# Tuning a nanobody against a DUF2924 protein

The target is a bacterial DUF2924 domain-containing protein, and the sequence used may be just one domain of it. The site spans a helix bearing charged and hydrophobic side chains, the strands beside it, and the loop that follows it.

Target sequence: MKPGTRLVREWKQQVHTVEVDTEGYQYKGTRYDSLSEIARLITGTRWSGPLFFGVKAKQSRQSTETQ

Starting nanobody (VHH): QVQLVESGGGLVQAGGSLRLSCAVSGRSSNNAIMGWFRQAPGKEREFVATIIVRYGTALYADSVKGRFTISRDTAKNMVFLQMNSLKIEDTALYYCAVMYLDDDDDDYTDSGYDYWGQGTQVTVSS

Backbone model:
Amino acid sequence: MKPGTRLVREWKQQVHTVEVDTEGYQYKGTRYDSLSEIARLITGTRWSGPLFFGVKAKQSRQSTETQ
Amino acid sequence: QVQLVESGGGLVQAGGSLRLSCAVSGRSSNNAIMGWFRQAPGKEREFVATIIVRYGTALYADSVKGRFTISRDTAKNMVFLQMNSLKIEDTALYYCAVMYLDDDDDDYTDSGYDYWGQGTQVTVSS
Repeated sequence: MKPGTRLVREWKQQVHTVEVDTEGYQYKGTRYDSLSEIARLITGTRWSGPLFFGVKAKQSRQSTETQ
Repeated sequence: QVQLVESGGGLVQAGGSLRLSCAVSGRSSNNAIMGWFRQAPGKEREFVATIIVRYGTALYADSVKGRFTISRDTAKNMVFLQMNSLKIEDTALYYCAVMYLDDDDDDYTDSGYDYWGQGTQVTVSS
């Protein structure tokens, strides 16, 4: 993963930015080892961080989940 | 085993301040996310603020940004909600909740928070 990469996700009308460096993920001035800690803080649920931020491909639901 | 007890609620005039406390017993909150939520009569429970205890990073609902501050005291196993510039629409039952982070799974669940307090009433009058 390239240092300086920015991960951006909107959640409930707020935008969240994570900066990737060689030693982890920076979010709101603090470095984390895991995107999942950040995603759980943001959502209040046990989301996968890589899935939430789009680093890991989102599994398609079987079809018809369109709202 | 794990219990959360909120305190500090009460009646306050609009424009006033209150400080809510949440004491966690039975288990350390050091590796946890803690949150404040509120529910007014006839409305759904609403997110207010959250903090990841180890790091101190906090997030807020837009409706309270700039007026409320979440903080923690890790030695006392407590979190706080400082509420300033209170408005009538802040009237609600305020709940504390905790999500523990010491399970390493990437399973999505819909519940999130593991334990909830009974709530403390905040009433803002004109």

Structures and binding outcomes here are all computed, and none is measured. Numbering runs sequentially along each chain and follows no antibody scheme. Each mutant carries one swap in the binder and is compared with the incumbent, the best design so far. A swap is carried forward only where stated.

## 1. I33H

Binder I33, in CDR1, rests against target R40 and L41. What does I33H do to binding?

It is predicted to impair it. The mutant has no reliable pose, so its contacts are unknown. A polar ring may suit this hydrophobic contact less than isoleucine does.

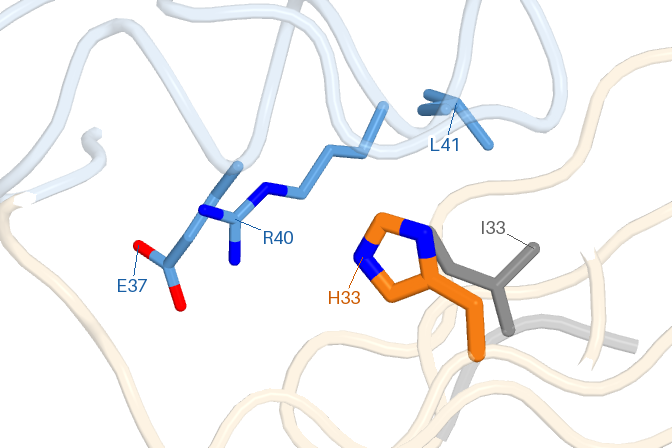
I33H, with the old side chain gray, the new one orange, and target E37, R40 and L41 blue. In every panel, a dashed line is a polar contact in that particular model; the discussion ignores those that don't recur across predictions.

## 2. Y113L

Binder Y113, in CDR3, lies against target G44. What is the expected effect of Y113L?

It is expected to diminish binding, and the pose becomes uncertain. Glycine leaves its backbone exposed, which a flat ring probably covers better than a branched leucine.

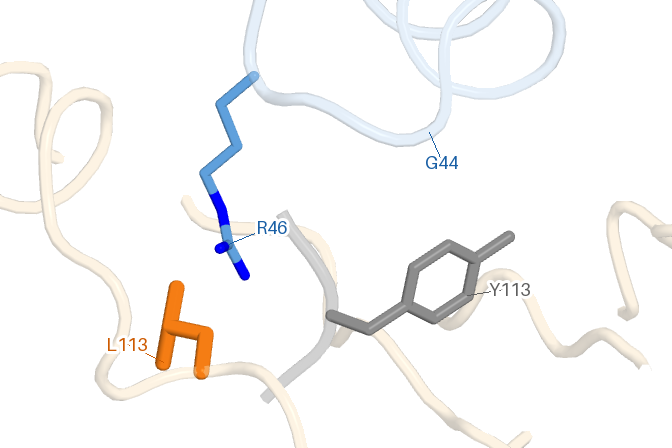
Y113L, laid onto the earlier pose, with target G44 and R46.

## 3. I33A

I33A shortens the CDR1 side chain that meets target R40 and L41. What is the consequence for binding?

Reduced binding is predicted, with no dependable pose. Alanine is likely too small to fill the space isoleucine occupies.

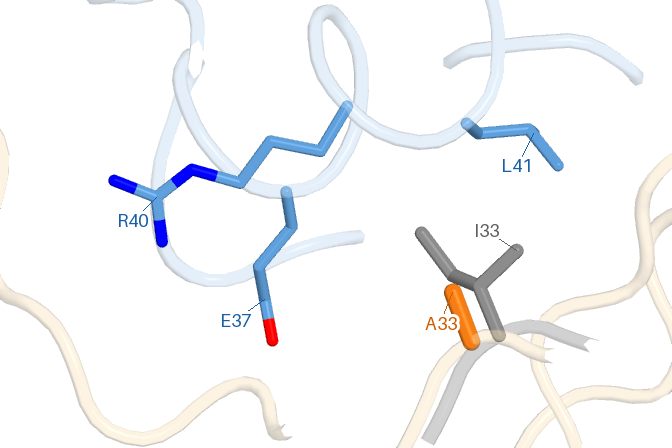
I33A with target E37, R40 and L41.

## 4. T109P

Binder T109, in CDR3, only grazes target T45 and R46. Briefly, how does T109P affect binding?

It improves predicted binding, and this mutant becomes the incumbent. P109 settles against target T45 and W47, while binder D104 gains a backbone hydrogen bond to target R40. Proline's ring offers nonpolar surface and restricts the backbone, which may hold CDR3 in a fitting shape.

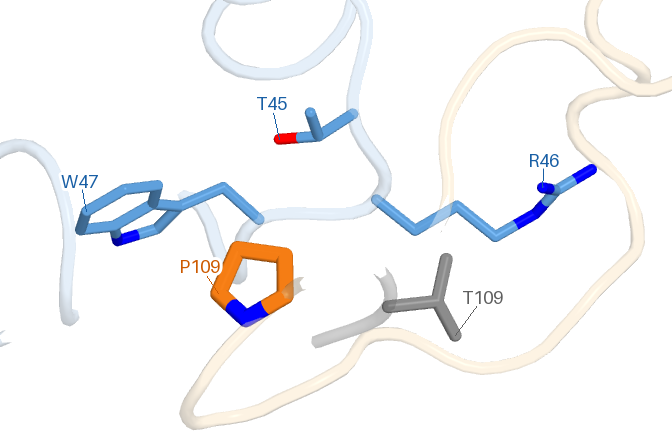
T109P with target T45, R46 and W47.

## 5. I33M

I33M puts a longer, flexible side chain where the binder's isoleucine touches target R40 and L41. What effect should be expected?

Binding is expected to diminish, and no trustworthy pose emerges. Methionine is hydrophobic too, so taken with histidine and alanine it suggests that isoleucine's compact, branched shape matters.

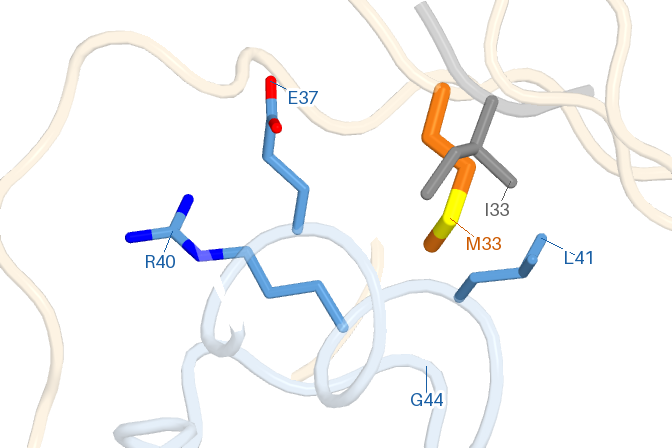
I33M with target E37, R40, L41 and G44.

## 6. Y55P

Binder Y55, in CDR2, contacts target T30, Y32 and E37 and hydrogen-bonds to E37. What follows from Y55P?

Greatly reduced binding is predicted, and the mutant cannot be placed with confidence. Proline supplies neither the aromatic surface nor the hydroxyl, and it may also distort the loop.

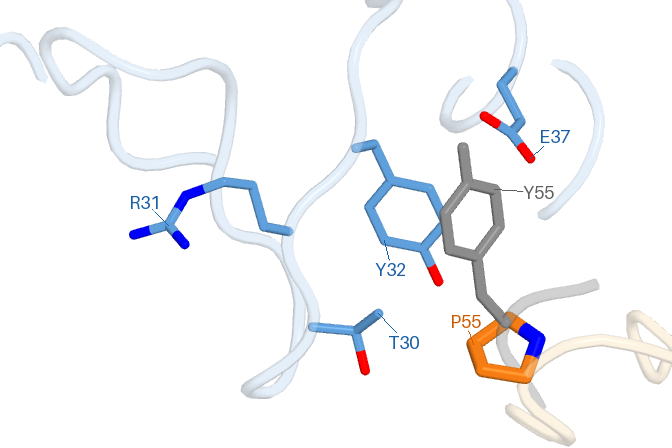
Y55P with target T30, R31, Y32 and E37.

## 7. D106E

Binder D106, in CDR3, hydrogen-bonds backbone to backbone with target R46 and S48. What does D106E do to binding?

It has essentially no predicted effect, so the incumbent stays. E106 merely brushes target S48, and the contacts do not explain why losing those bonds costs so little.

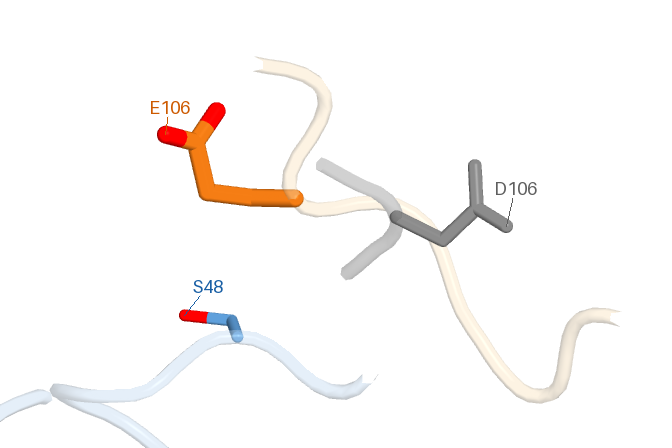
D106E with target S48, the old binder laid onto the new pose.

## 8. D106Y

D106Y replaces the same aspartate, whose backbone pairs with target R46 and S48, with a neutral aromatic residue. What is the expected effect?

It is expected to enhance binding, and it joins T109P in the incumbent. Y106 makes the same backbone bonds, so the contacts leave the gain unexplained. Tyrosine may favor the paired conformation more than either acidic residue does.

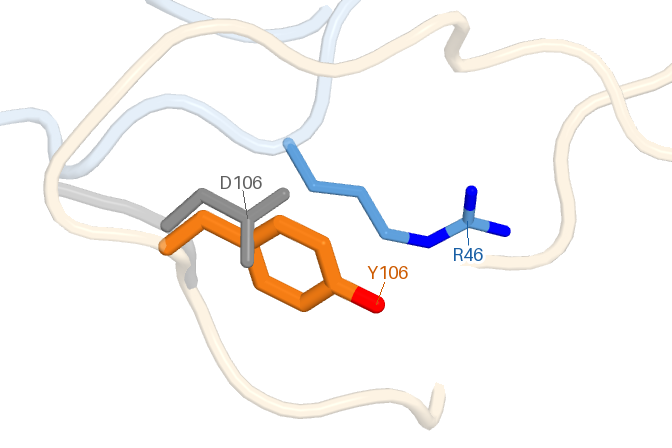
D106Y with target R46.

## 9. L101R

Binder L101, in CDR3, leans on target R40. What is the binding consequence of L101R?

Sharply reduced binding is predicted. R101 hardly reaches target E37 and R40, and binder Y55 loses both its packing and its hydrogen bond with E37. A positive charge beside R40 probably repels it and unsettles the neighboring contacts.

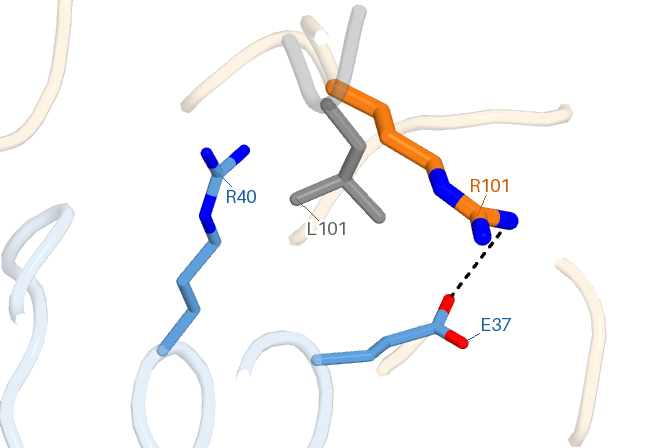
L101R with target E37 and R40.

## 10. D110Q

Binder D110, in CDR3, has only glancing contact with target T45 and R46. In short, how does D110Q affect binding?

Predicted binding is about the same, and the swap is not kept. Q110 forms a backbone-to-backbone hydrogen bond with target R46, and binder G112 gains one with target G44. These may simply offset the loss of a negative charge near the arginine.

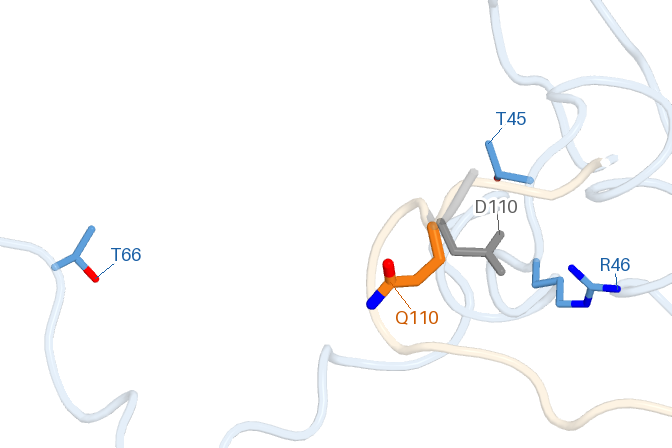
D110Q with target T45, R46 and T66.

## 11. I52D

Binder I52, in CDR2, sits against target Y32 and L41. What should be expected of I52D?

It is expected to enhance binding, and the incumbent becomes I52D/D106Y/T109P. D52 still touches L41 and now hydrogen-bonds to Y32, though it lies near the like charge of target E37. Binder L101 gains contact with E37, while binder Y55 loses its hydrogen bond there. The new bond and packing plausibly outweigh these costs.

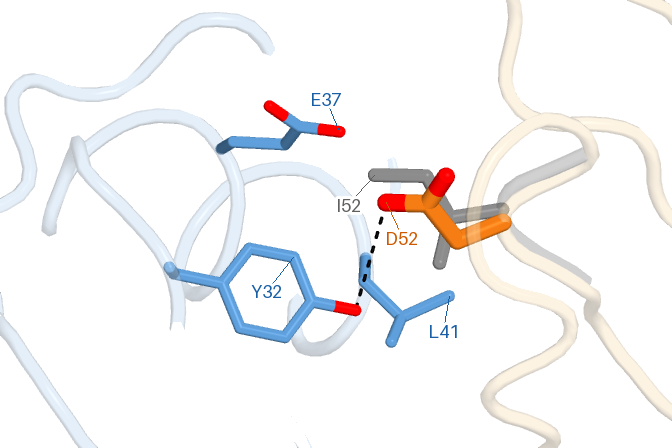
I52D with target Y32, E37 and L41.

## 12. Y108L

In the incumbent, Y108 of CDR3 only skims target W47. What is the consequence of Y108L?

Much weaker binding is predicted. L108 also skims W47, but binder D52, Y55 and L101 all lose their closeness to target E37. New packing of binder D62 on target Q14 and binder Y106 on target R46 does not compensate. The tyrosine may support the shape of CDR3 and so act at a distance.

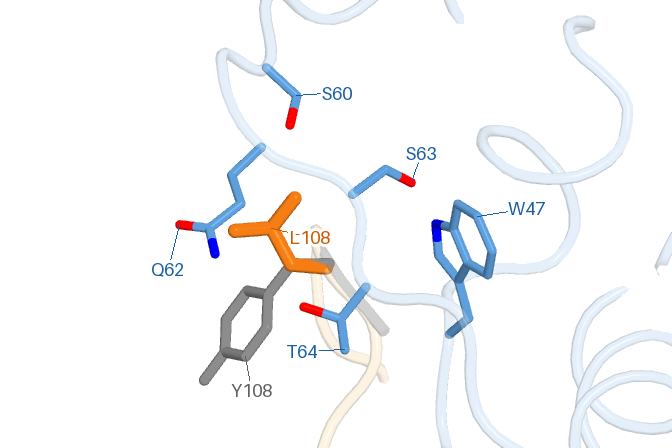
Y108L with target W47, S60, Q62, S63 and T64.

## 13. I51T

Binder I51, in CDR2, makes marginal contact with target L41. What does I51T do to binding?

It impairs predicted binding. T51 is just as marginal, while binder Y55 loses its packing on target E37 and binder Y106 gains some on target R46. Isoleucine may brace CDR2 from within better than the smaller, polar threonine.

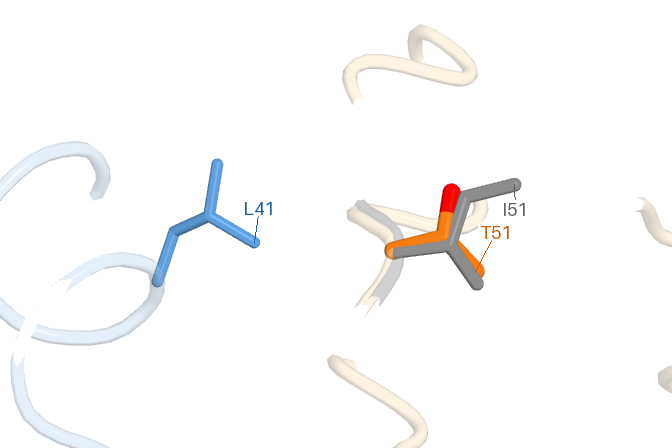
I51T with target L41.

## 14. G112W

Binder G112, in CDR3, makes a backbone hydrogen bond to target R46. What is the expected effect of G112W?

It is expected to diminish binding greatly. W112 lies on target G44, but the bond to R46 disappears. Binder D110 loses its packing on R46 and its bond to that residue's backbone, and binder Y55 slips off target E37. The bulky ring probably crowds the loop around the arginine.

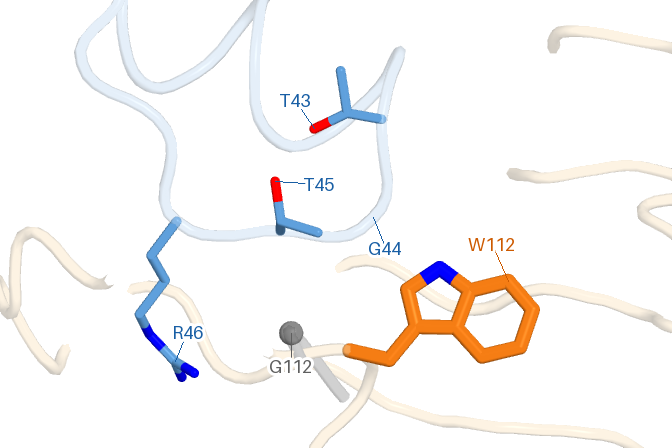
G112W with target T43, G44, T45 and R46.

## 15. P109T

P109T restores the binder's original threonine where proline contacts target T45 and W47. What follows for binding?

Strongly reduced binding is predicted. T109 holds no consistent target contact, and binder Y55 and L101 lose their packing on target E37, although binder D62 gains packing on target Q14. This fits the idea that proline organizes the loop.

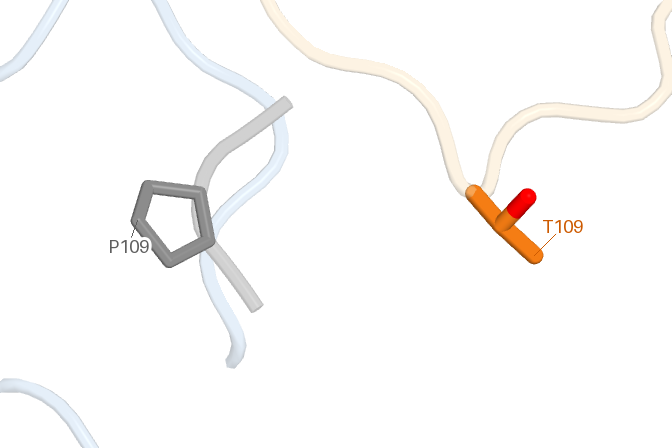
P109T, the old binder laid onto the new pose, with no target residue near enough to draw.

## 16. P109V

P109V puts a similarly sized nonpolar residue in place of the proline touching target T45 and W47. How does binding respond?

It is predicted to be badly impaired. V109 finds no lasting contact, and binder Y55 and L101 again leave target E37, while binder L59 picks up target Y27. Since neither valine nor threonine substitutes, proline's backbone constraint probably matters more than its hydrophobicity.

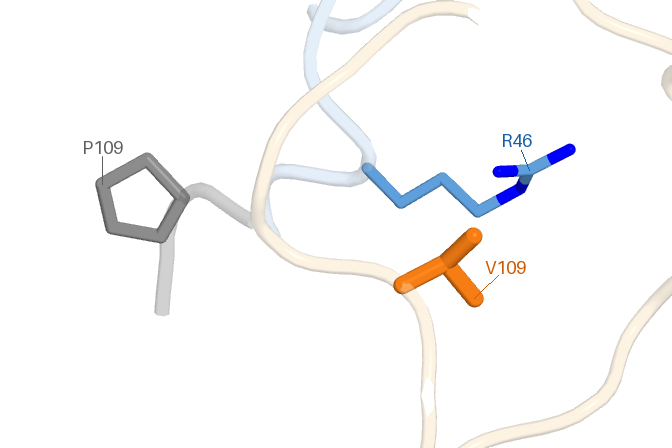
P109V with target R46, the old binder laid onto the new pose.

## 17. D107Y

Binder D107, in CDR3, rests on target L51. What effect is expected from D107Y?

Binding is expected to diminish steeply. Y107 makes no stable target contact, and target R40 loses its packing with binder L101 and its backbone hydrogen bonds from binder D103 and D104. The larger residue seems to rearrange this stretch of CDR3.

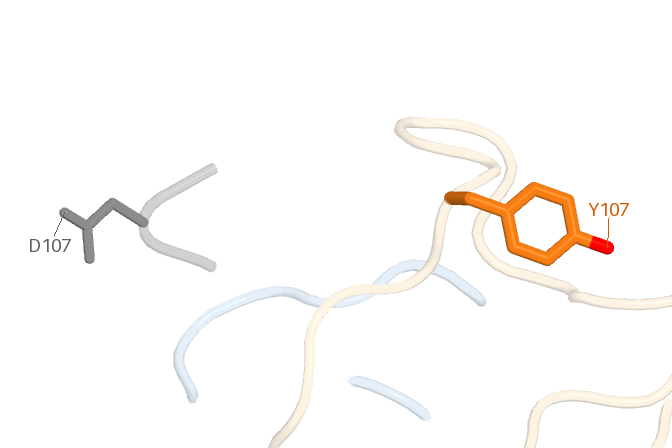
D107Y, the old binder laid onto the new pose, with no target residue near enough to draw.

## 18. L59D

Binder L59, in CDR2, nestles among target H16, K28, L41 and I42. What is the binding consequence of L59D?

Greatly reduced binding is predicted, without a reliable pose. Burying a charge against L41 and I42 is probably costly, even with a lysine nearby.

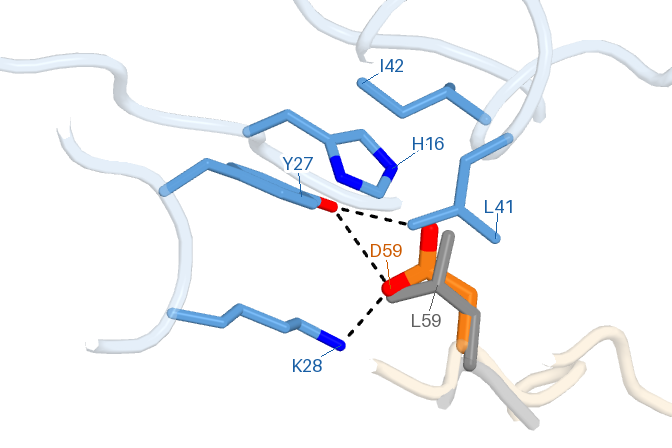
L59D with target H16, Y27, K28, L41 and I42.

## 19. Y106D

Binder Y106 pairs its backbone with target R46 and S48. What does Y106D, a return to aspartate, do to binding?

It impairs predicted binding. D106 only brushes target R40, binder P109 loses target T45, and binder D110 loses its packing and hydrogen bond with R46. Binder S111 gains hydrogen bonds to R46 instead. This reshuffling suggests that tyrosine helps keep CDR3 aligned with the target loop.

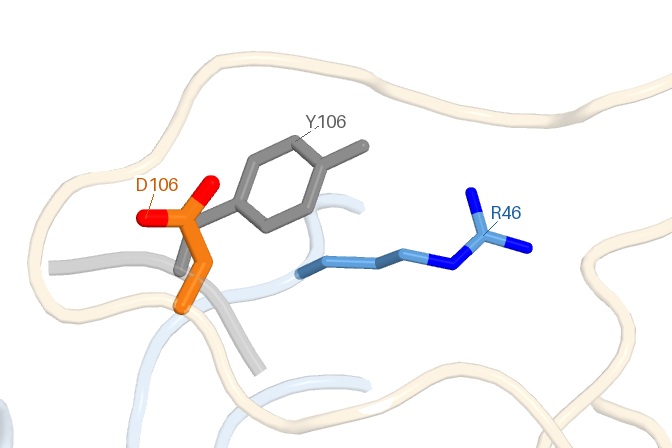
Y106D with target R46.

## What this target wants from a binder

The best design overall is I52D/D106Y/T109P, which has a confidently modelled interface and is predicted to bind far better than the starting nanobody.

Final sequence: QVQLVESGGGLVQAGGSLRLSCAVSGRSSNNAIMGWFRQAPGKEREFVATIDVRYGTALYADSVKGRFTISRDTAKNMVFLQMNSLKIEDTALYYCAVMYLDDDDYDYPDSGYDYWGQGTQVTVSS

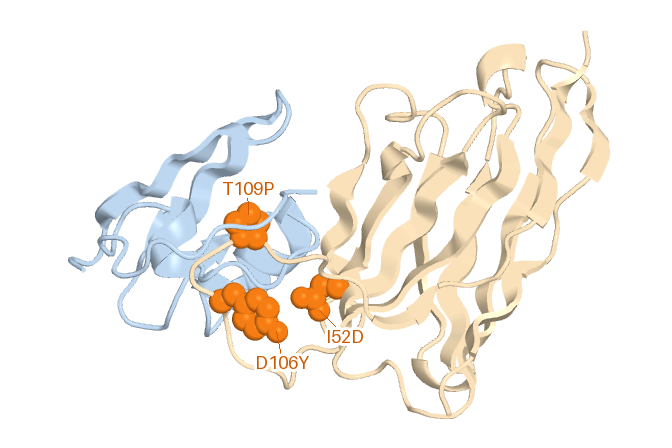
The whole final complex, with the target pale blue, the binder pale orange and the I52D/D106Y/T109P side chains as orange spheres.

Around target L41, the predictions favor well-fitted hydrophobic side chains: isoleucine at binder position 33 and leucine at 59. Nearby they favor tyrosine at 55 to cover target T30, Y32 and E37, and aspartate at 52 to hydrogen-bond with Y32.

Along the target loop, they favor a CDR3 with proline at 109, tyrosine at 106 and 113, and glycine at 112. Acidic residues meet the target's arginines in the final model, where binder D105 forms a salt bridge with R40, and binder D103, D110 and D114 do so with R46. Of these only D110 is tested, and glutamine serves about as well in an earlier incumbent.

The predictions argue against a negative charge at binder position 59, a positive one at 101, proline at 55, and bulky rings at 107 or 112. They also favor keeping binder I51 and Y108, which scarcely touch the target but may hold the binding loops in shape.